Q: The target is a cupin domain-containing protein from Pseudomonadota.

Target sequence: MNHVFQLGIQDALAKLPGPDPDNRHYEILFQRGTAELLVYAPKGTDEQEIHDRDEFYFITQGSGKFFDGEKVTEVGAGCALFVAAGVEHRFLDFSDDLSMWVVFYGPVGGERGTTSP

Starting antibody Fv, with heavy (HC) and light (LC) chains each numbered sequentially: VH: DVQLQESGPSLVKPSQTLSLTCSVTGDLSGGNRWSWIRKFPGNRLEYMGYVNRDGDTSYNPSLKSRISITRDTSKNQYYLDLNSVTTEDTATYYCANIVSGYWGQGTLVTVSA VL: DIVLTQSPATLSVTPGNSVSLSCRASQSVYPIFHWYQQKSHESPRLLIKYASERVSGIPSRFSGSGSGTDFTLSINSVETEDFGMYFCQQRVSKPSTFGGGTKLEIK

Backbone model:
Amino acid sequence: MNHVFQLGIQDALAKLPGPDPDNRHYEILFQRGTAELLVYAPKGTDEQEIHDRDEFYFITQGSGKFFDGEKVTEVGAGCALFVAAGVEHRFLDFSDDLSMWVVFYGPVGGERGTTSP
Amino acid sequence: DVQLQESGPSLVKPSQTLSLTCSVTGDLSGGNRWSWIRKFPGNRLEYMGYVNRDGDTSYNPSLKSRISITRDTSKNQYYLDLNSVTTEDTATYYCANIVSGYWGQGTLVTVSA
Amino acid sequence: DIVLTQSPATLSVTPGNSVSLSCRASQSVYPIFHWYQQKSHESPRLLIKYASERVSGIPSRFSGSGSGTDFTLSINSVETEDFGMYFCQQRVSKPSTFGGGTKLEIK
Repeated sequence: MNHVFQLGIQDALAKLPGPDPDNRHYEILFQRGTAELLVYAPKGTDEQEIHDRDEFYFITQGSGKFFDGEKVTEVGAGCALFVAAGVEHRFLDFSDDLSMWVVFYGPVGGERGTTSP
Repeated sequence: DVQLQESGPSLVKPSQTLSLTCSVTGDLSGGNRWSWIRKFPGNRLEYMGYVNRDGDTSYNPSLKSRISITRDTSKNQYYLDLNSVTTEDTATYYCANIVSGYWGQGTLVTVSA
Repeated sequence: DIVLTQSPATLSVTPGNSVSLSCRASQSVYPIFHWYQQKSHESPRLLIKYASERVSGIPSRFSGSGSGTDFTLSINSVETEDFGMYFCQQRVSKPSTFGGGTKLEIK
């Protein structure tokens, strides 16, 4: 492997259900250093737990709502979301075809970011 | 496991600033949005606000002119300052991570002359 | 602010019987709705998150239900350690708000 990774979303989704017996709607696709790339396609209710690393969601297909621990917003294909470590979040009221890339990165407890400009 | 403990004065005079410290120990890796909540006499709870690990804050609009929540990540401490207190600010003050369900024991602060 | 109205204010029950506690929101908050227990001289304890999800370590006799604006906490076969205050909370709209509480006491 020459440190290049490529996978289309339909091929990623074909790897589901994943191996985790407690949540079979995601699969880890690529890991390098602290970075992990996943595919995620929740079904029914998104009962995910709080994550201890920073993460991005990149929605590829479908639509729904997103709770960020404070407010609910509309989301759909083409949307990018960032969730810091320890922040409560969930997808709500989402279409059956909702799917996304997920990237976790950085240290446990999250990166120290710059102040909010 | 996470432990939270509030500390500060139990008596504050009207017009002064109420200052409290929340000391957090244990596994902090999944924790964010460190909150202050108060319980008035008569069991009414009020969510005051939070600070993120990065320093970002969110305050109850009813308090925003008087409240400041800050942090020192090197000490794992979170601070509440409430300015210009009156006797109506007498309450038990809790620090908490409300998402994980961990709350401190609470500290009673009485505001009186 | 979203107002949460809990009823009844006090509920007296003989241990072994079952009860239901009500919380009504002034506007829709489902599913960002939570239940807490607070026993005398203790801090609040999260029982149910997201209307119906029991927190790890909470006995199965506790359950939550409801949607939209109307929510119920049910306790099957009340035990003596269950007496105390119960609060509901919404976190969908800033500021987060709590209900006025229901006191569960021995009959």

A: All structures and binding effects here come from computation, not measurement.

Q: What do LC Glu53Tyr and LC Arg91Asn do?

A: Predicted binding is far weaker. LC Glu53 in CDR-L2 forms a salt bridge with target Arg90, and LC Arg91 in CDR-L3 forms one with target Glu88. The mutant cannot be placed reliably, perhaps because neutral side chains give up this charge pairing.

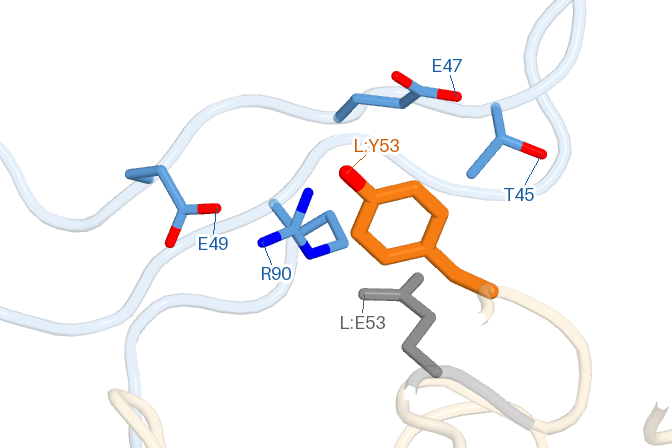
LC Glu53Tyr with target Glu47, Glu49 and Arg90, showing the old side chain in gray, the new in orange and the target in blue. The close-ups each come from a single predicted structure, whose polar contacts are dashed; the text goes by what most predictions agree on, which may be fewer bonds.

Q: How about HC Arg33Tyr with LC Lys49Tyr?

A: The pair is predicted to be highly damaging. HC Arg33 in CDR-H1 hydrogen-bonds to the target's Asp68 backbone, and framework residue LC Lys49 pairs with target Glu49. No dependable pose emerges, and either mutation could be responsible.

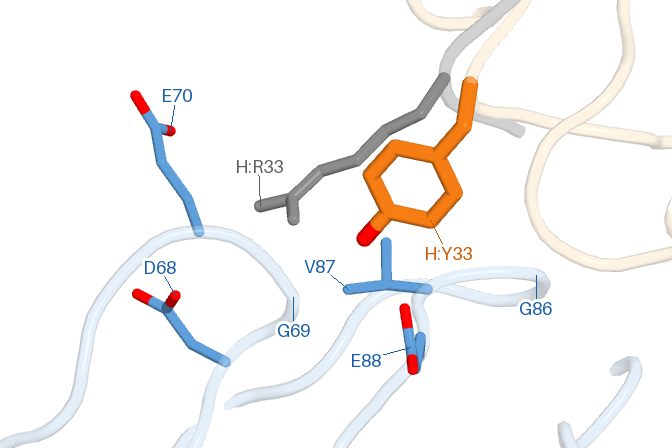
HC Arg33Tyr, overlaid on the earlier pose, with target Asp68, Gly69 and Glu70.

Q: And HC Asn32Leu with HC Ser58Asn?

A: They are predicted to be tolerated, about level with the running best. In CDR-H1, HC Leu32 keeps contact with target Gly86 and Val87 but replaces a hydrogen bond to the Ala85 backbone with packing. In CDR-H2, HC Asn58 loses serine's bond to target Glu70. Neither bond seems essential, and the start is retained.

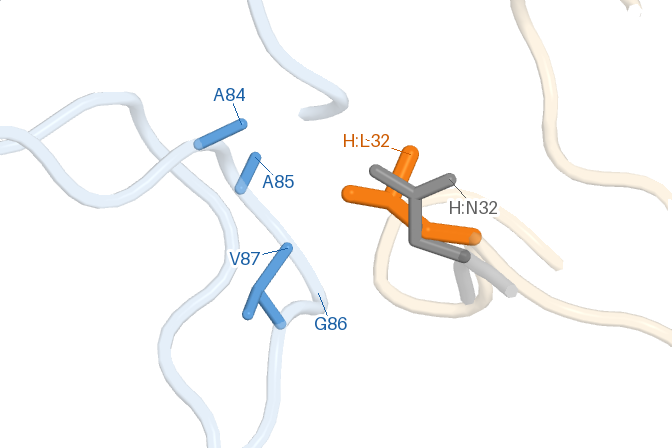
HC Asn32Leu with target Ala85, Gly86 and Val87.

Q: What follows from HC Ser29Phe and LC Tyr50His?

A: This is a much poorer predicted binder. HC Ser29 in CDR-H1 touches target Val108 and bonds to Gly109 through the backbone. LC Tyr50 in CDR-L2 hydrogen-bonds to target Glu88 and lies against Arg90. The shorter histidine may fail to do both, but the mutant's pose is too uncertain to tell.

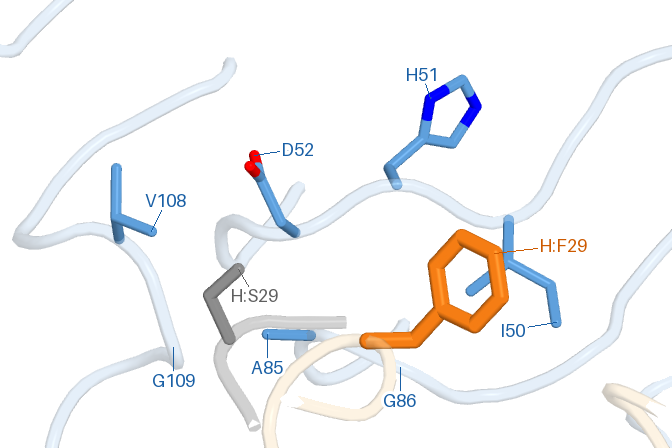
HC Ser29Phe, overlaid on the earlier pose, with target Asp52, Val108 and Gly109.

Q: What about HC Ser29Ile with HC Asp54Ser?

A: Predicted binding is essentially unchanged, so the start stays. HC Ile29 loses serine's contacts, and HC Ser54 gives up only a glancing touch on target Gly113. The antibody shifts, letting HC Asn52 bond to target Glu70, which may offset the losses.

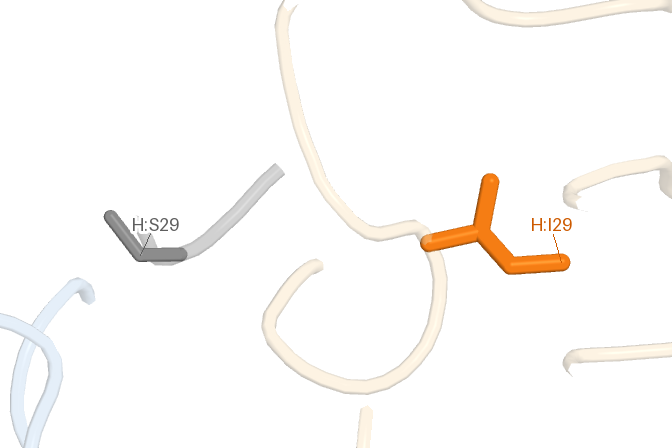
HC Ser29Ile, with the old binder overlaid on the new pose and no target residue near enough to draw.

Q: How do HC Asp56Ser and HC Ser58Leu fare?

A: They are far inferior by the score, with no reliable pose. HC Asp56 in CDR-H2 has no lasting target contact to lose. Leucine cannot hydrogen-bond to target Glu70, but HC Asn58 also lacked that bond, so its loss alone does not explain this.

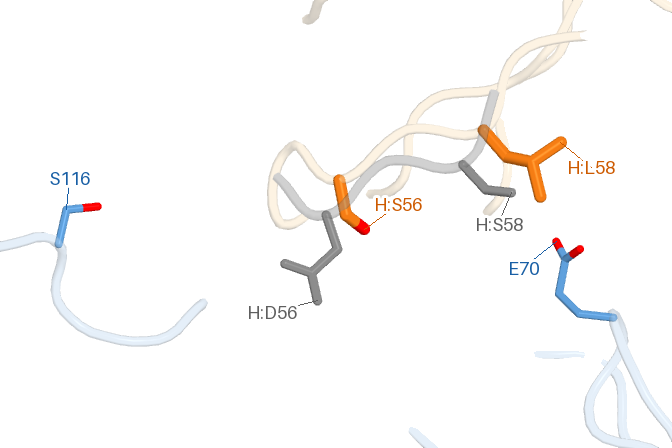
HC Ser58Leu and Asp56Ser with target Glu70 and Ser116.

Q: And HC Asp56Gln with LC Tyr50Val?

A: Predicted binding is much weaker, and the placement is unresolved. Valine lacks tyrosine's hydroxyl for target Glu88 and its broad ring for Arg90. That is a plausible cause, though the mutation at HC 56 may contribute.

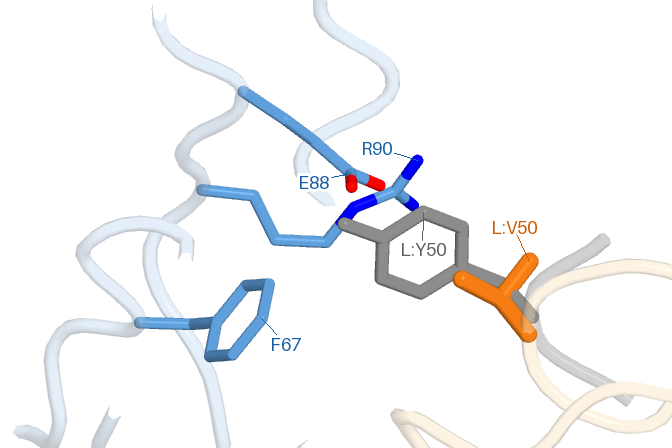
LC Tyr50Val with target Phe67, Glu88 and Arg90.

Q: What happens with HC Ser29Thr and LC Ser93Phe?

A: The mutant is a poorer predicted binder and has no trustworthy pose. LC Ser93 in CDR-L3 only grazes target Glu70. Since branched isoleucine was tolerated at HC 29, the bulky phenylalanine is the likelier cause, though this is unproven.

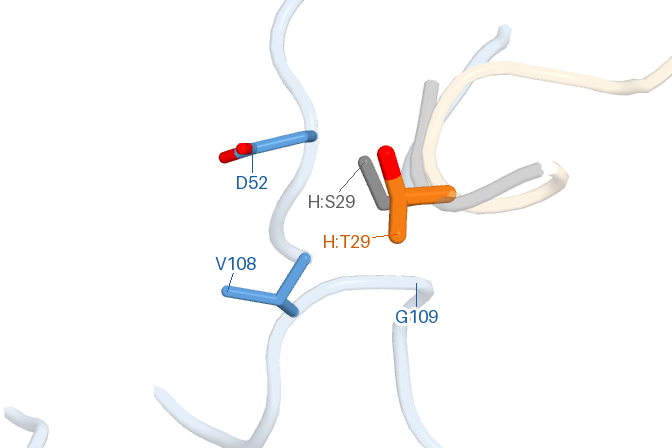
HC Ser29Thr with target Asp52, Val108 and Gly109.

Q: What of LC Ile32Thr with LC Tyr50Ile?

A: These are predicted to be very damaging. LC Ile32 in CDR-L1 rests against target Phe67, a hydrophobic partner that threonine should suit less, and isoleucine at LC 50 cannot bond to target Glu88. The modelled pose is too uncertain to confirm either explanation.

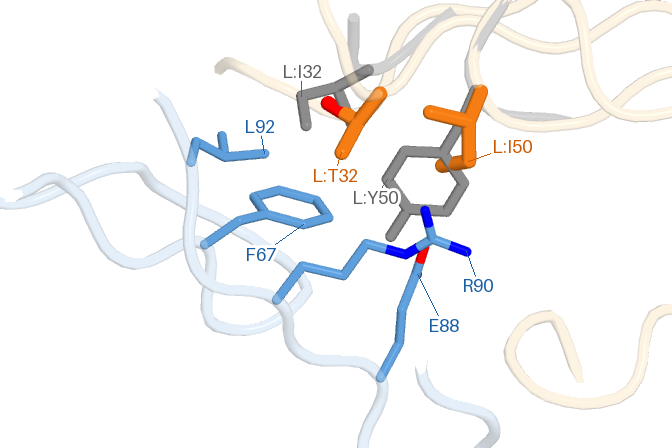
LC Tyr50Ile and Ile32Thr, overlaid on the earlier pose, with target Phe67, Glu88, Arg90 and Leu92.

Q: How do HC Asn32Tyr and LC Ser93Thr compare?

A: Predicted binding is far stronger, making this the running best. HC Tyr32 drops the bond to the target's Ala85 backbone and stays against Gly86 and Val87, while LC Thr93 makes no lasting contact. A flat ring may cover this glycine-containing loop better than asparagine or leucine, but the contacts hardly explain so large a gain, and neither mutation is tried alone.

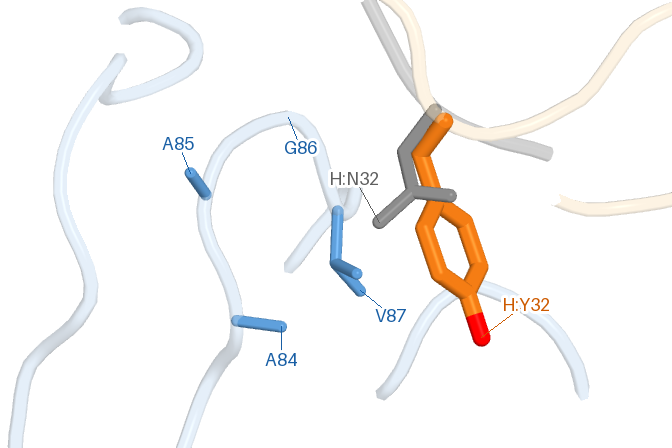
HC Asn32Tyr with target Ala85, Gly86 and Val87.

Q: On that background, what do HC Ser100Leu and LC Pro31Ile do?

A: They are predicted to be advantageous and are carried forward. In CDR-H3, HC Leu100 reaches target Ile50, where serine made no stable contact. In CDR-L1, LC Ile31 keeps proline's contact with target Leu92, and neighboring LC Tyr30 now meets target Val72 and Leu92. Burying more hydrophobic surface probably helps.

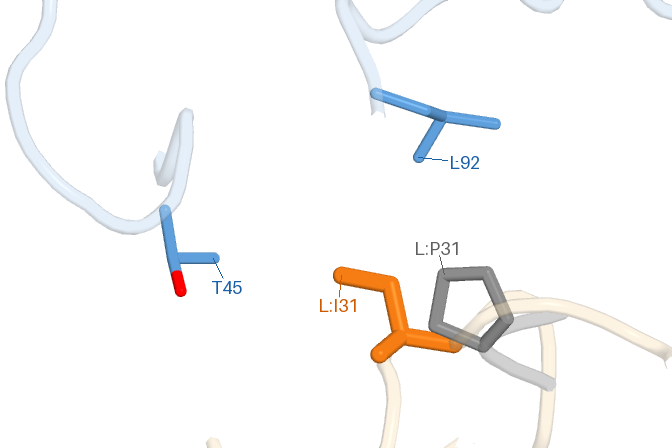
LC Pro31Ile with target Thr45 and Leu92.

Q: What about HC Gly55Phe with LC Tyr50Glu?

A: This mutant is inferior to the running best by the score. HC 55 in CDR-H2 has no stable target contact before or after. LC Glu50 gains a salt bridge to target Arg90 but replaces the hydrogen bond to Glu88 with a close like charge, which may cost more.

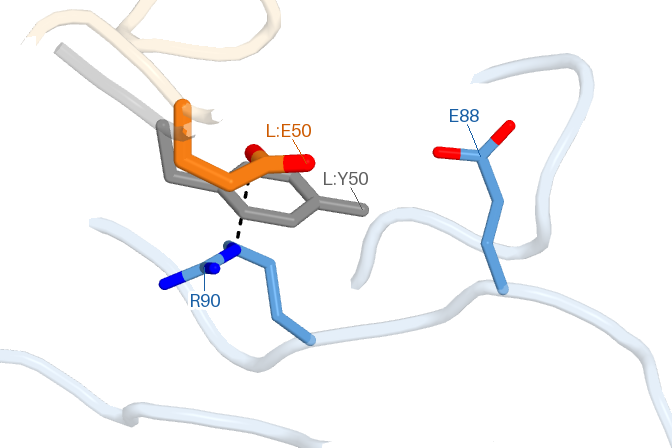
LC Tyr50Glu with target Glu88 and Arg90.

Q: And LC Tyr50Asp with LC Arg91Asn?

A: Predicted binding is weaker. LC Asp50 also pairs with target Arg90 while sitting close to Glu88. LC Asn91 only brushes that glutamate, losing arginine's salt bridge, and the bridge from LC Lys49 to target Glu49 disappears. Target Glu88 seems to prefer donors and positive charge nearby.

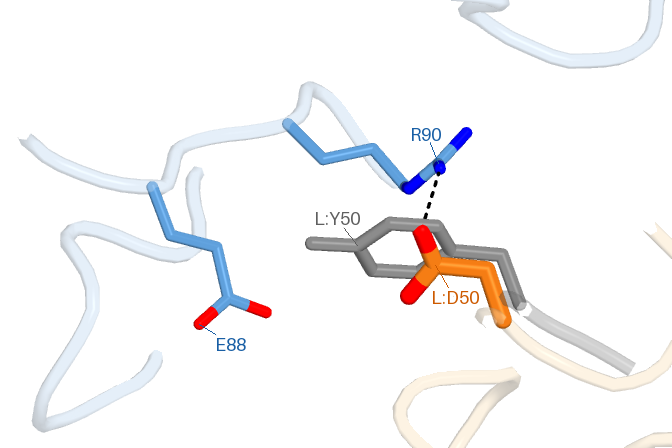
LC Tyr50Asp with target Glu88 and Arg90.

Q: What comes of HC Gly30Met and HC Val99Pro?

A: The result is a better predicted binder and becomes the running best. In CDR-H1, HC Met30 lies along target Ile50, His51 and Asp52, a loop that glycine only skims. In CDR-H3, HC Pro99 keeps valine's contact with target Glu88 but leaves Ile50. Methionine may fill empty space and proline may stiffen its loop, though their shares cannot be separated.

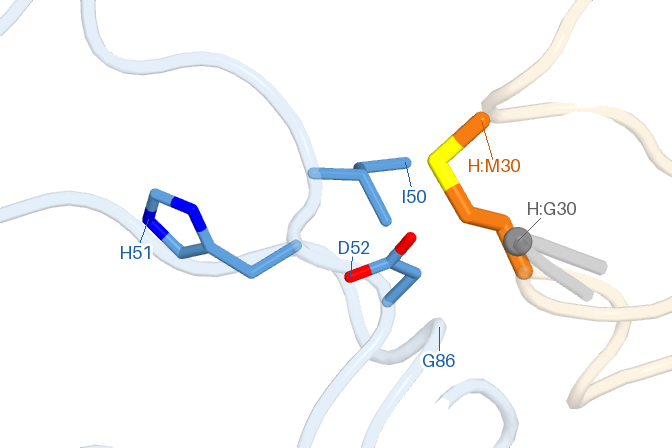
HC Gly30Met with target Ile50, His51 and Asp52.

Q: How about HC Arg33Phe with HC Leu100Arg?

A: The pair is predicted to be tolerated, with no real change, and is not adopted. By now HC Arg33 bonds to the target's Gly69 backbone and forms a salt bridge with Glu70. Phenylalanine trades those for packing against Glu70 and Val87. HC Arg100 still touches target Ile50, presumably through its aliphatic stem.

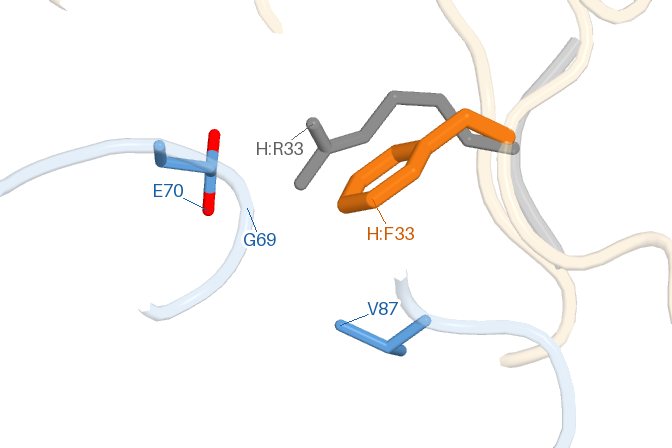
HC Arg33Phe with target Gly69, Glu70 and Val87.

Q: Which design is best overall?

A: The one carrying HC Gly30Met, Asn32Tyr, Val99Pro and Ser100Leu, plus LC Pro31Ile and Ser93Thr. Its predicted binding is far stronger than the start's, and its interface is modelled with confidence.

Final sequence: VH: DVQLQESGPSLVKPSQTLSLTCSVTGDLSMGYRWSWIRKFPGNRLEYMGYVNRDGDTSYNPSLKSRISITRDTSKNQYYLDLNSVTTEDTATYYCANIPLGYWGQGTLVTVSA VL: DIVLTQSPATLSVTPGNSVSLSCRASQSVYIIFHWYQQKSHESPRLLIKYASERVSGIPSRFSGSGSGTDFTLSINSVETEDFGMYFCQQRVTKPSTFGGGTKLEIK

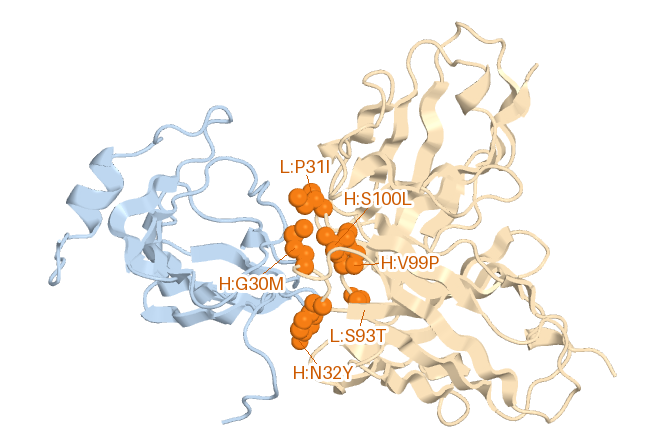
The whole final complex, with the target pale blue, the binder pale orange and side chains that differ from the start as orange spheres.

Q: What does this target want from a binder?

A: The predictions favor matched polar partners: LC Tyr50 and Arg91 for target Glu88, LC Glu53 for target Arg90, and LC Lys49 for target Glu49. Target Glu70 is met by HC Tyr50, HC Arg33 and LC Lys94, though phenylalanine can also serve at HC 33.

They also favor broad packing: an aromatic at HC 32 on target Gly86 and Val87, long side chains at HC 30 and 100 around target Ile50, compact proline at HC 99 against target Glu88, and hydrophobic residues at LC 30 to 32 over target Phe67, Val72 and Leu92.

Because the mutations come in pairs, single-position lessons remain inferences. Still, the predictions argue against removing the light chain's salt bridges or replacing LC Tyr50, whether with histidine, an aliphatic residue or an acid beside target Glu88.